Side-chain swaps in a minibinder against an archaeal PIN domain

The target, a PIN domain-containing protein from Archaea: MSVIGLDTCSIIDIFRGDKSIKKFLINNNEVLSATILSYLELQFGINPDDKDHKEEQKYYDNFFSEILHFRLTDKACKKTSEIHWKLRKKGRKIDQFDCTIAGIFLSNGVNKILTRNTKHFERIDKIRVIRY

The starting minibinder, 91 residues long: MSEKEIILLILKRKKANLFILYLASNVNPDPEAEKDYFDLMRRVQRAIDRGADDSTLEELRRLYRELEEMRREHRRIIRRSERRRRRRRRR

Folding the sequences together gives this model.
Amino acid sequence: MSVIGLDTCSIIDIFRGDKSIKKFLINNNEVLSATILSYLELQFGINPDDKDHKEEQKYYDNFFSEILHFRLTDKACKKTSEIHWKLRKKGRKIDQFDCTIAGIFLSNGVNKILTRNTKHFERIDKIRVIRY
Amino acid sequence: MSEKEIILLILKRKKANLFILYLASNVNPDPEAEKDYFDLMRRVQRAIDRGADDSTLEELRRLYRELEEMRREHRRIIRRSERRRRRRRRR
């Protein structure tokens, strides 16, 4: 069973009904997955004191209750470190959240990432980037 | 892993995929089709909750076929909706 990883932007685009990700979803029925780090990233947009955000929070919780999603384990942390230092050896750097998302996916045997931000993941060995 | 356990895992993943397609498409023109969708999703969830020991292989295979059919029907609804939008908004 082939598994595709979603990054945070592709999750947001699903919520927005983005035309491009809709087309991908119509034409592809591979298993979709996420990471806990995307959940964390979405939480930064939630103010717990704002009652308007309560519906948004329920929406995120429902989404993550349905989707296969991976946690930040010791193995994932080590994989993230490997990615970071390999890129740094080449004089390159990627966002810490993107690096960690890739580390989590690779530590779970997921090497395909569906994203709009192809440049962020295409530099990572063993990651196959799928643009939508 | 038993055949029933494998099918239950597939049902869980395909249920999630159909949910995500519904969420992204934001298309719901037919109340009867919407009711059929929610009824199927509830039946699939009940089978997942019951587990392999309390399900028959035939029931699980039937639910899988129903999920695949529902996906095909929803794709048709989306495609019809997209054609109507293009006619009204063509420049």
């Amino acid at each position: 069973m082939s598994v595709i990883g979603l990054d945070t932007c592709s999750i947001i685009d699903i919520f927005r009904g983005d035309k491009s990700i809709k087309k991908f979803l119509i034409n592809n029925n591979e298993v979709l997955s996420a990471t806990i780090l995307s959940y964390l990233e979405l939480q930064f947009g939630i103010n717990p004191d704002d009652k308007d955000h309560k519906e948004e929070q329920k929406y995120y919780d429902n989404f993550f209750s349905e989707i296969l999603h991976f946690r930040l384990t010791d193995k994932a942390c080590k994989k993230t470190s490997e990615i970071h230092w390999k890129l740094r050896k080449k004089g390159r750097k990627i966002d810490q959240f993107d690096c960690t998302i890739a580390g989590i996916f690779l530590s779970n045997g997921v090497n395909k990432i569906l994203t709009r931000n192809t440049k962020h993941f295409e530099r990572i060995d063993k990651i196959r980037v799928i643009r939508y | 892993m038993s055949e029933k356990e494998i099918i239950l895992l597939i049902l869980k993943r395909k249920k999630a995929n159909l949910f995500i397609l519904y969420l992204a498409s934001n298309v719901n023109p037919d109340p009867e089709a919407e009711k059929d969708y929610f009824d199927l999703m509830r039946r699939v969830q009940r089978a997942i909750d019951r587990g392999a020991d309390d399900s028959t292989l035939e029931e699980l295979r039937r639910l899988y076929r129903e999920l695949e059919e529902m996906r095909r029907e929803h794709r048709r609804i989306i495609r019809r909706s997209e054609r109507r939008r293009r006619r009204r908004r063509r420049r």

The site had a hydrophobic centre, including target I14, L25, L32, F63 and I67, bordered by a loop around N29 and charged residues such as K19, K22 and E66. The binder's first helix lay across the centre, and its third helix ran past target I26 and K22. All structures and binding outcomes here were computed, not measured in a laboratory. Each design was made from the best one so far, called the reference, and compared with it.

1. R75→K was predicted to be strongly deleterious. In the third helix, R75 had rested against target I26 and hydrogen-bonded to its backbone. With lysine, no reliable bound structure emerged. The charge was unchanged, so arginine's reach or its broad hydrogen-bonding tip probably mattered.

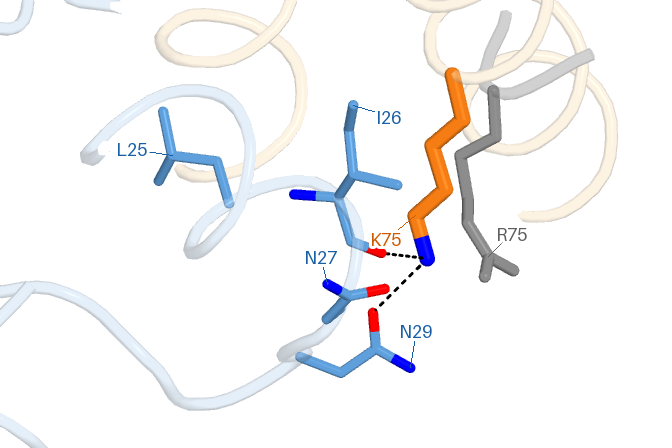
R75→K, with the old side chain in gray, the new one in orange and target L25, I26, N27 and N29 in blue. Only one of the repeated predictions is pictured each time, with dashes for its possible hydrogen bonds; the text follows the consensus of the predictions, so the two can differ.

2. S25→A with R71→M underperformed badly in silico, leaving the binder's placement uncertain. S25, in the first helix, had only grazed target K22. R71, in the third, had hydrogen-bonded to target N29 and the backbone of L25, I26 and N28. Methionine cannot donate those bonds, though the pairing prevented blaming either swap alone.

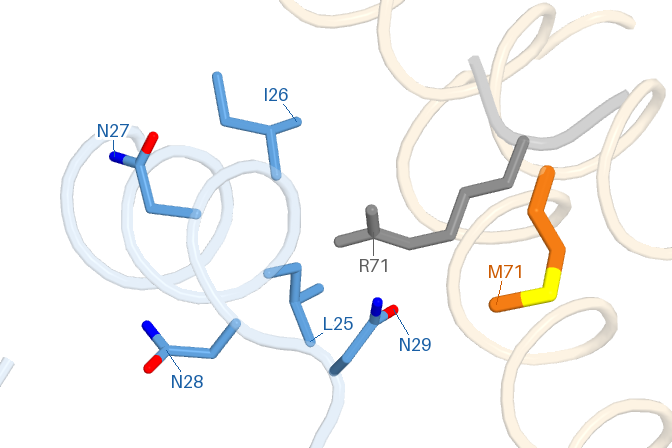
R71→M beside the target stretch from L25 to N29.

3. R85→E was expected to give a weaker binder. It removed a third-helix positive charge near target K22 and formed a salt bridge with target K19. However, binder E82 lost its bridge to K22, binder R89 came near the like-charged K19, and some first-helix contacts disappeared. Those costs may have outweighed the gain.

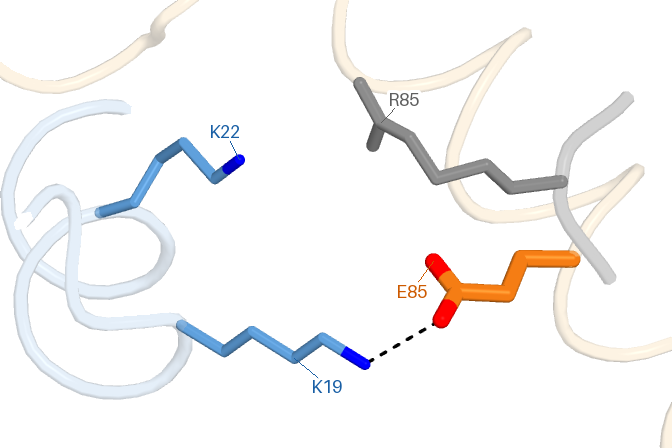
R85→E with target K19 and K22.

4. S55→Y outperformed the reference in silico and was carried forward. Neither serine nor tyrosine at this loop position touched the target consistently, so the contacts did not explain the gain.

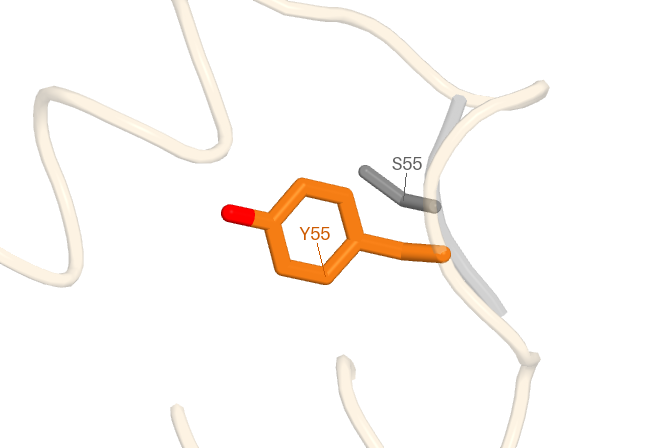
S55→Y, with no target residue close enough to draw.

5. R13→A was predicted to be harmful. This first-helix arginine had lain against target M1, V31 and L68, and alanine fell short of L68. Binder K14 and N17 also lost hydrogen bonds to target N29, suggesting that R13 helped position its neighbours.

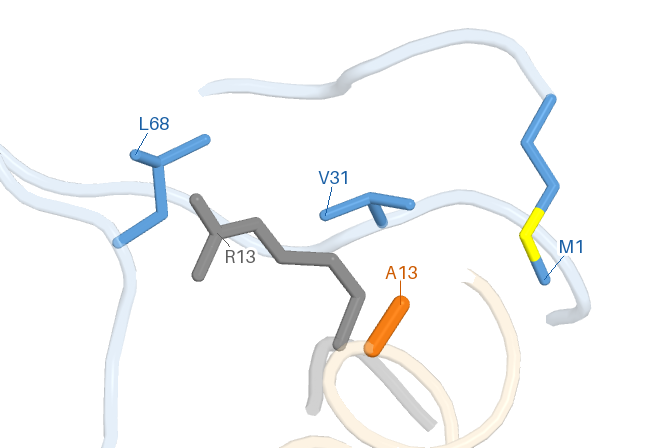
R13→A with target M1, V31 and L68.

6. K14→Q was expected to make a much weaker binder. The first-helix lysine had leaned on target N29 and hydrogen-bonded to its backbone, whereas glutamine yielded no convincing complex. Glutamine can also donate hydrogen bonds, but perhaps lacked the necessary length or charge.

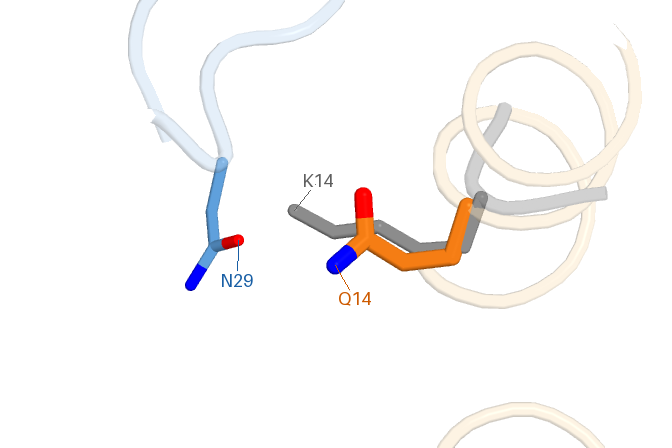
K14→Q beside target N29.

7. Together, I20→L and R85→P were predicted to be very harmful, and no dependable binding arrangement was found. I20 had nestled among target I14, L25, L32, F63 and I67, where leucine's different branching might fit poorly. Proline, replacing the arginine near target K22, might disrupt the third helix. Either swap could have been responsible.

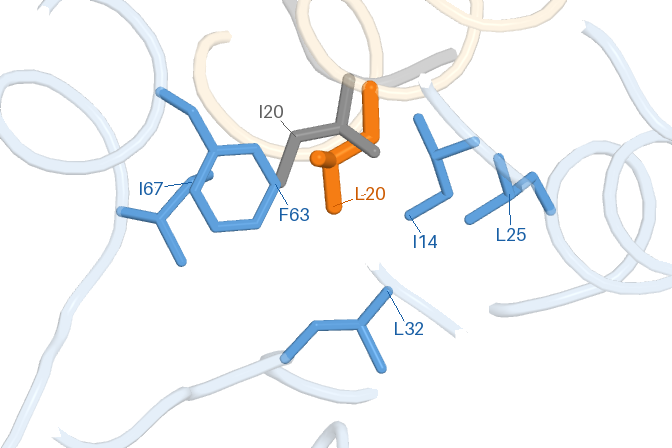
I20→L among target I14, L25, L32, F63 and I67.

8. K15→N underperformed by a wide margin in silico. K15 had formed a salt bridge from the first helix to target E66, and with the shorter, neutral asparagine the binder could not be placed with confidence. That charge pair probably helped secure the edge of the site.

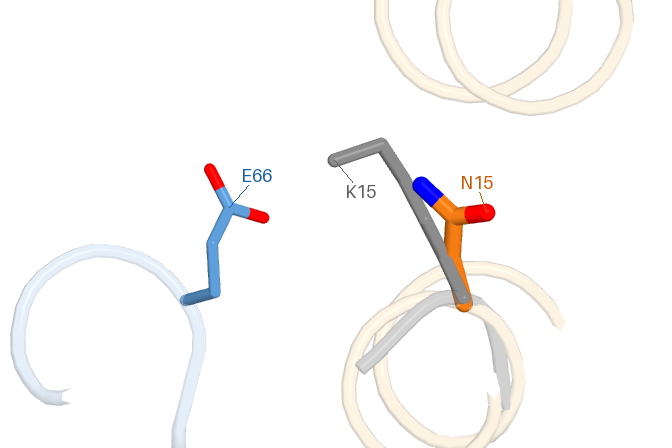
K15→N beside target E66.

9. F19→L was predicted to be deleterious. The first-helix ring had covered target N62, F63 and E66, of which leucine kept only E66. Binder A16 gained contact with E66, but binder L23 lost target I14 and F15. A broad aromatic face seemed to seat the helix better.

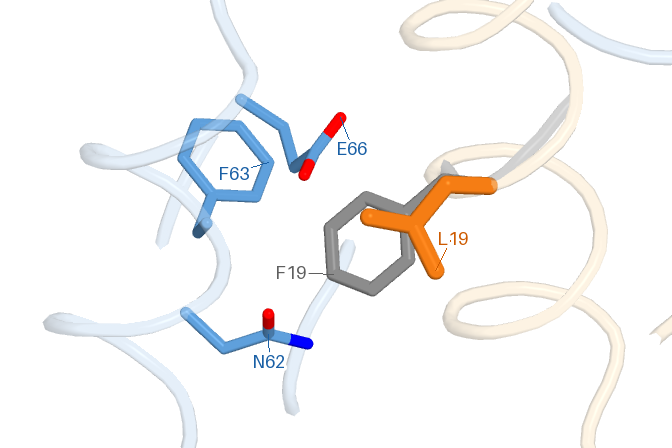
F19→L with target N62, F63 and E66.

10. R13→W underperformed in silico. Like alanine, tryptophan kept target M1 and V31 but missed L68, and binder K14 and N17 again lost hydrogen bonds to target N29. Bulk apparently could not replace arginine's long, charged side chain.

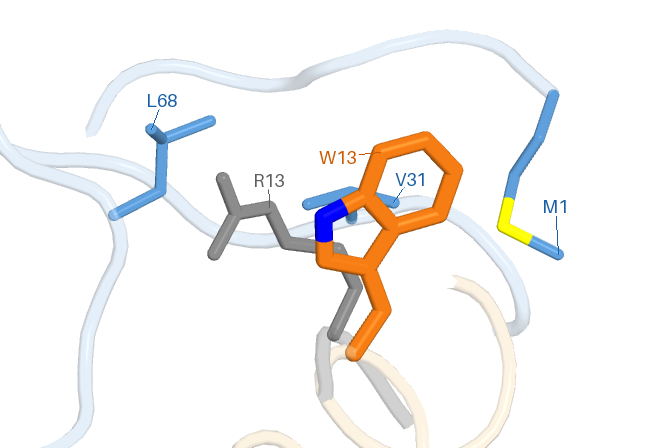
R13→W with target M1, V31 and L68.

11. With F19→Y, the design was expected to be a stronger binder and became the reference, retaining Y55. Tyrosine stayed against target F63 and E66, though not N62. It preserved the aromatic ring and added a hydroxyl that may suit this partly polar edge, but no new contact accounted for the gain.

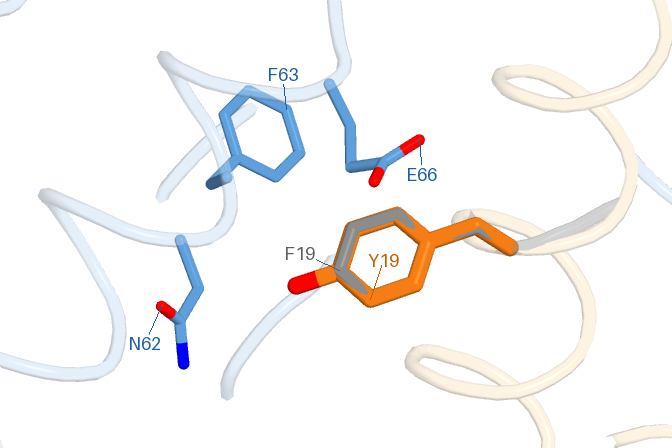
F19→Y with target N62, F63 and E66.

12. A16→G with R71→A was predicted to be neutral, and neither swap was kept. Position 16, in the first helix, only brushed target E66 and I67 either way. A71 gave up arginine's contacts with target L25, I26 and N29, and binder N17 lost its bonds to N29. Meanwhile, binder R75 gained contact with target I26 and a hydrogen bond to the N28 backbone, possibly compensating. Losing R71 was therefore not enough to explain design 2.

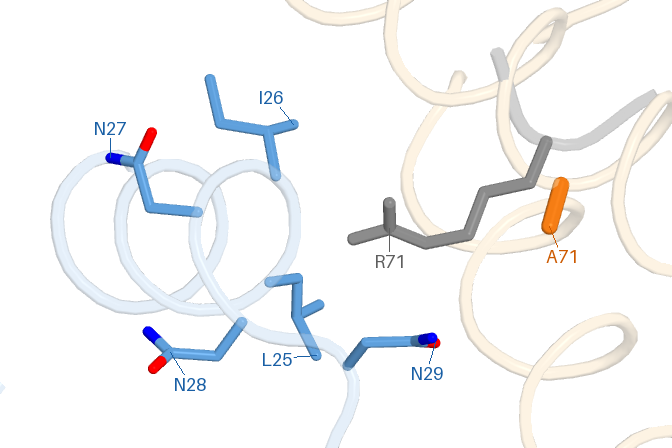
R71→A beside the target stretch from L25 to N29.

13. R13→M was expected to yield a weaker binder. Though long and flexible, methionine also held target M1 and V31 without reaching L68, and the same hydrogen bonds to target N29 vanished. The repeated pattern pointed to arginine's extra reach or charged tip.

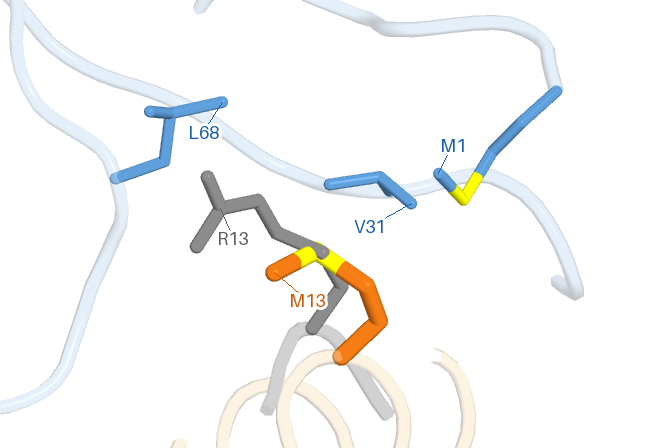
R13→M with target M1, V31 and L68.

14. F38→A with R85→E was predicted to be beneficial, and both joined Y19 and Y55 in the reference. Position 38, in the second helix, had no lasting target contact before or after. E85 had none either, but removed the positive charge near target K22. Easing that repulsion may have helped, yet R85→E alone had underperformed in design 3, so F38→A or the swaps adopted since then probably mattered.

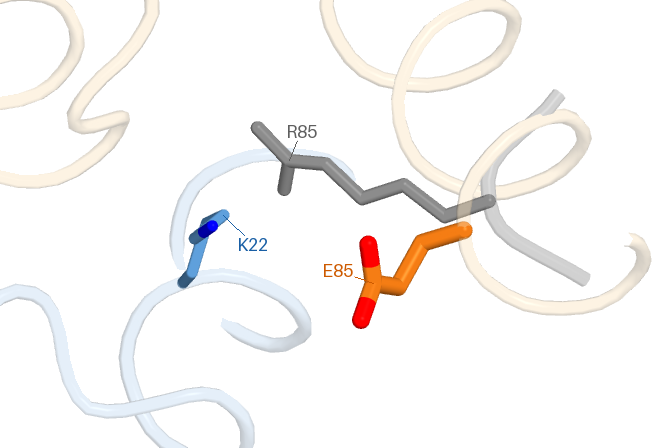
R85→E with target K22.

15. N17→E was predicted to be severely deleterious and gave no trustworthy complex. From the first helix, N17 had hydrogen-bonded to target N29 and to the backbone of N29, E30 and L32. Asparagine both donates and accepts hydrogen bonds. Charged glutamate is longer and only accepts, so it probably could not sustain this network.

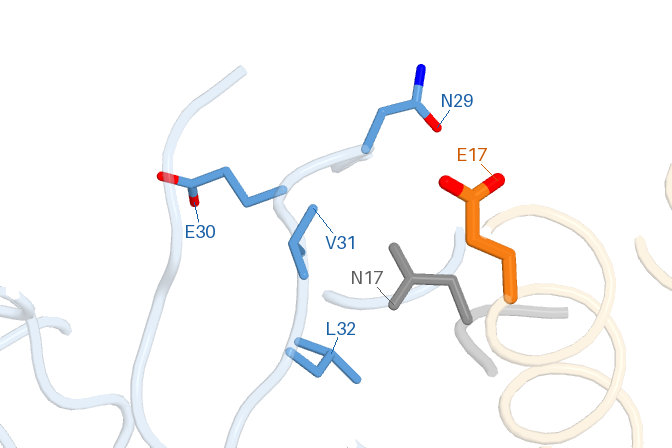
N17→E with target N29, E30, V31 and L32.

16. A16→G on its own greatly underperformed in silico. In this reference, alanine sat against target E66, whereas glycine only skimmed E66 and I67. Despite some new contacts elsewhere, binder N17 lost its bonds to target N29 and binder L23 lost target F63. Glycine may have loosened the helix. It had been tolerated in design 12, but alongside R71→A and in a reference where A16 was less engaged.

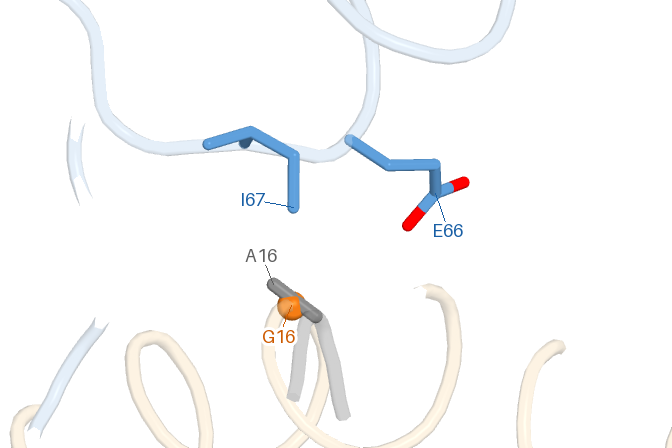
A16→G with target E66 and I67.

17. Combining R13→F and A24→G was expected to produce a far weaker binder, with no clear bound position. R13 had touched target M1, V31 and L68, and A24, further along the first helix, had touched target I14. Losing the arginine and introducing a flexible glycine were both plausible causes, and this design could not separate them.

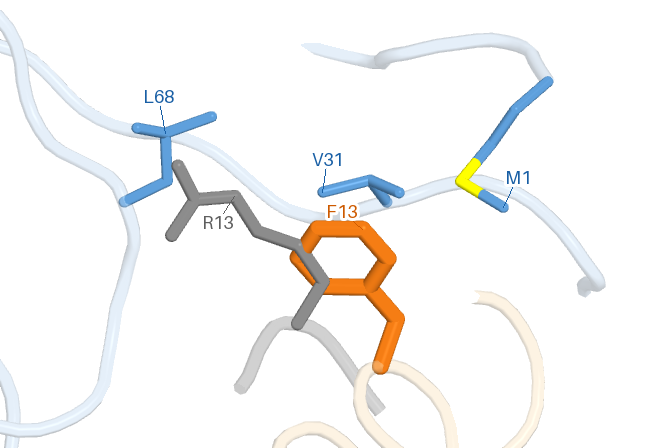
R13→F with target M1, V31 and L68.

The best overall was design 14, which carried F19→Y, F38→A, S55→Y and R85→E. It far outperformed the starting design in silico, and its interface was predicted with confidence.

Its sequence: MSEKEIILLILKRKKANLYILYLASNVNPDPEAEKDYADLMRRVQRAIDRGADDYTLEELRRLYRELEEMRREHRRIIRRSERRERRRRRR

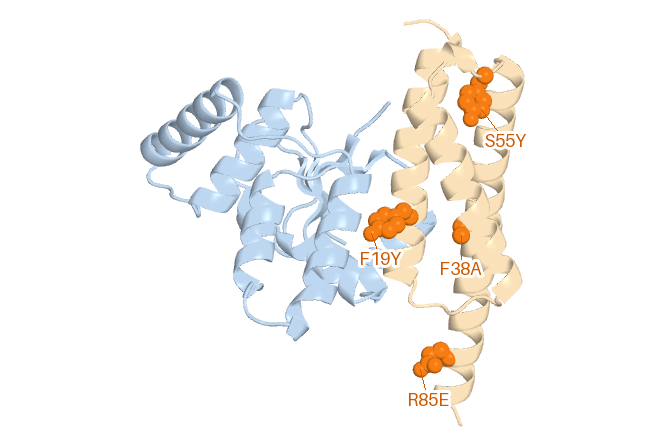
The final complex, with the target in pale blue, the binder in pale orange and the side chains changed from the start as orange spheres.

For this target, the predictions favored a first helix with a hydrophobic face. Binder I20, L21, L23 and A24 covered the centre of the site, though none was tested alone. Position 19 preferred an aromatic ring, with tyrosine the best tried. In the final model it also hydrogen-bonded to the backbone of target F63.

Around that face, the predictions favored specific polar side chains: binder R13 reaching target L68, binder K14 and N17 holding the target's N29 loop, binder K15 pairing with target E66, and binder R75 bonding to the backbone of target I26. Binder R71 was dispensable in one setting. The changes to avoid were replacements of R13, K14, K15, N17 or R75, even one as mild as R75→K, along with leucine at 19 and glycine alone at 16. The predicted gains came from refining the ring at 19 and from swaps outside the core of the interface.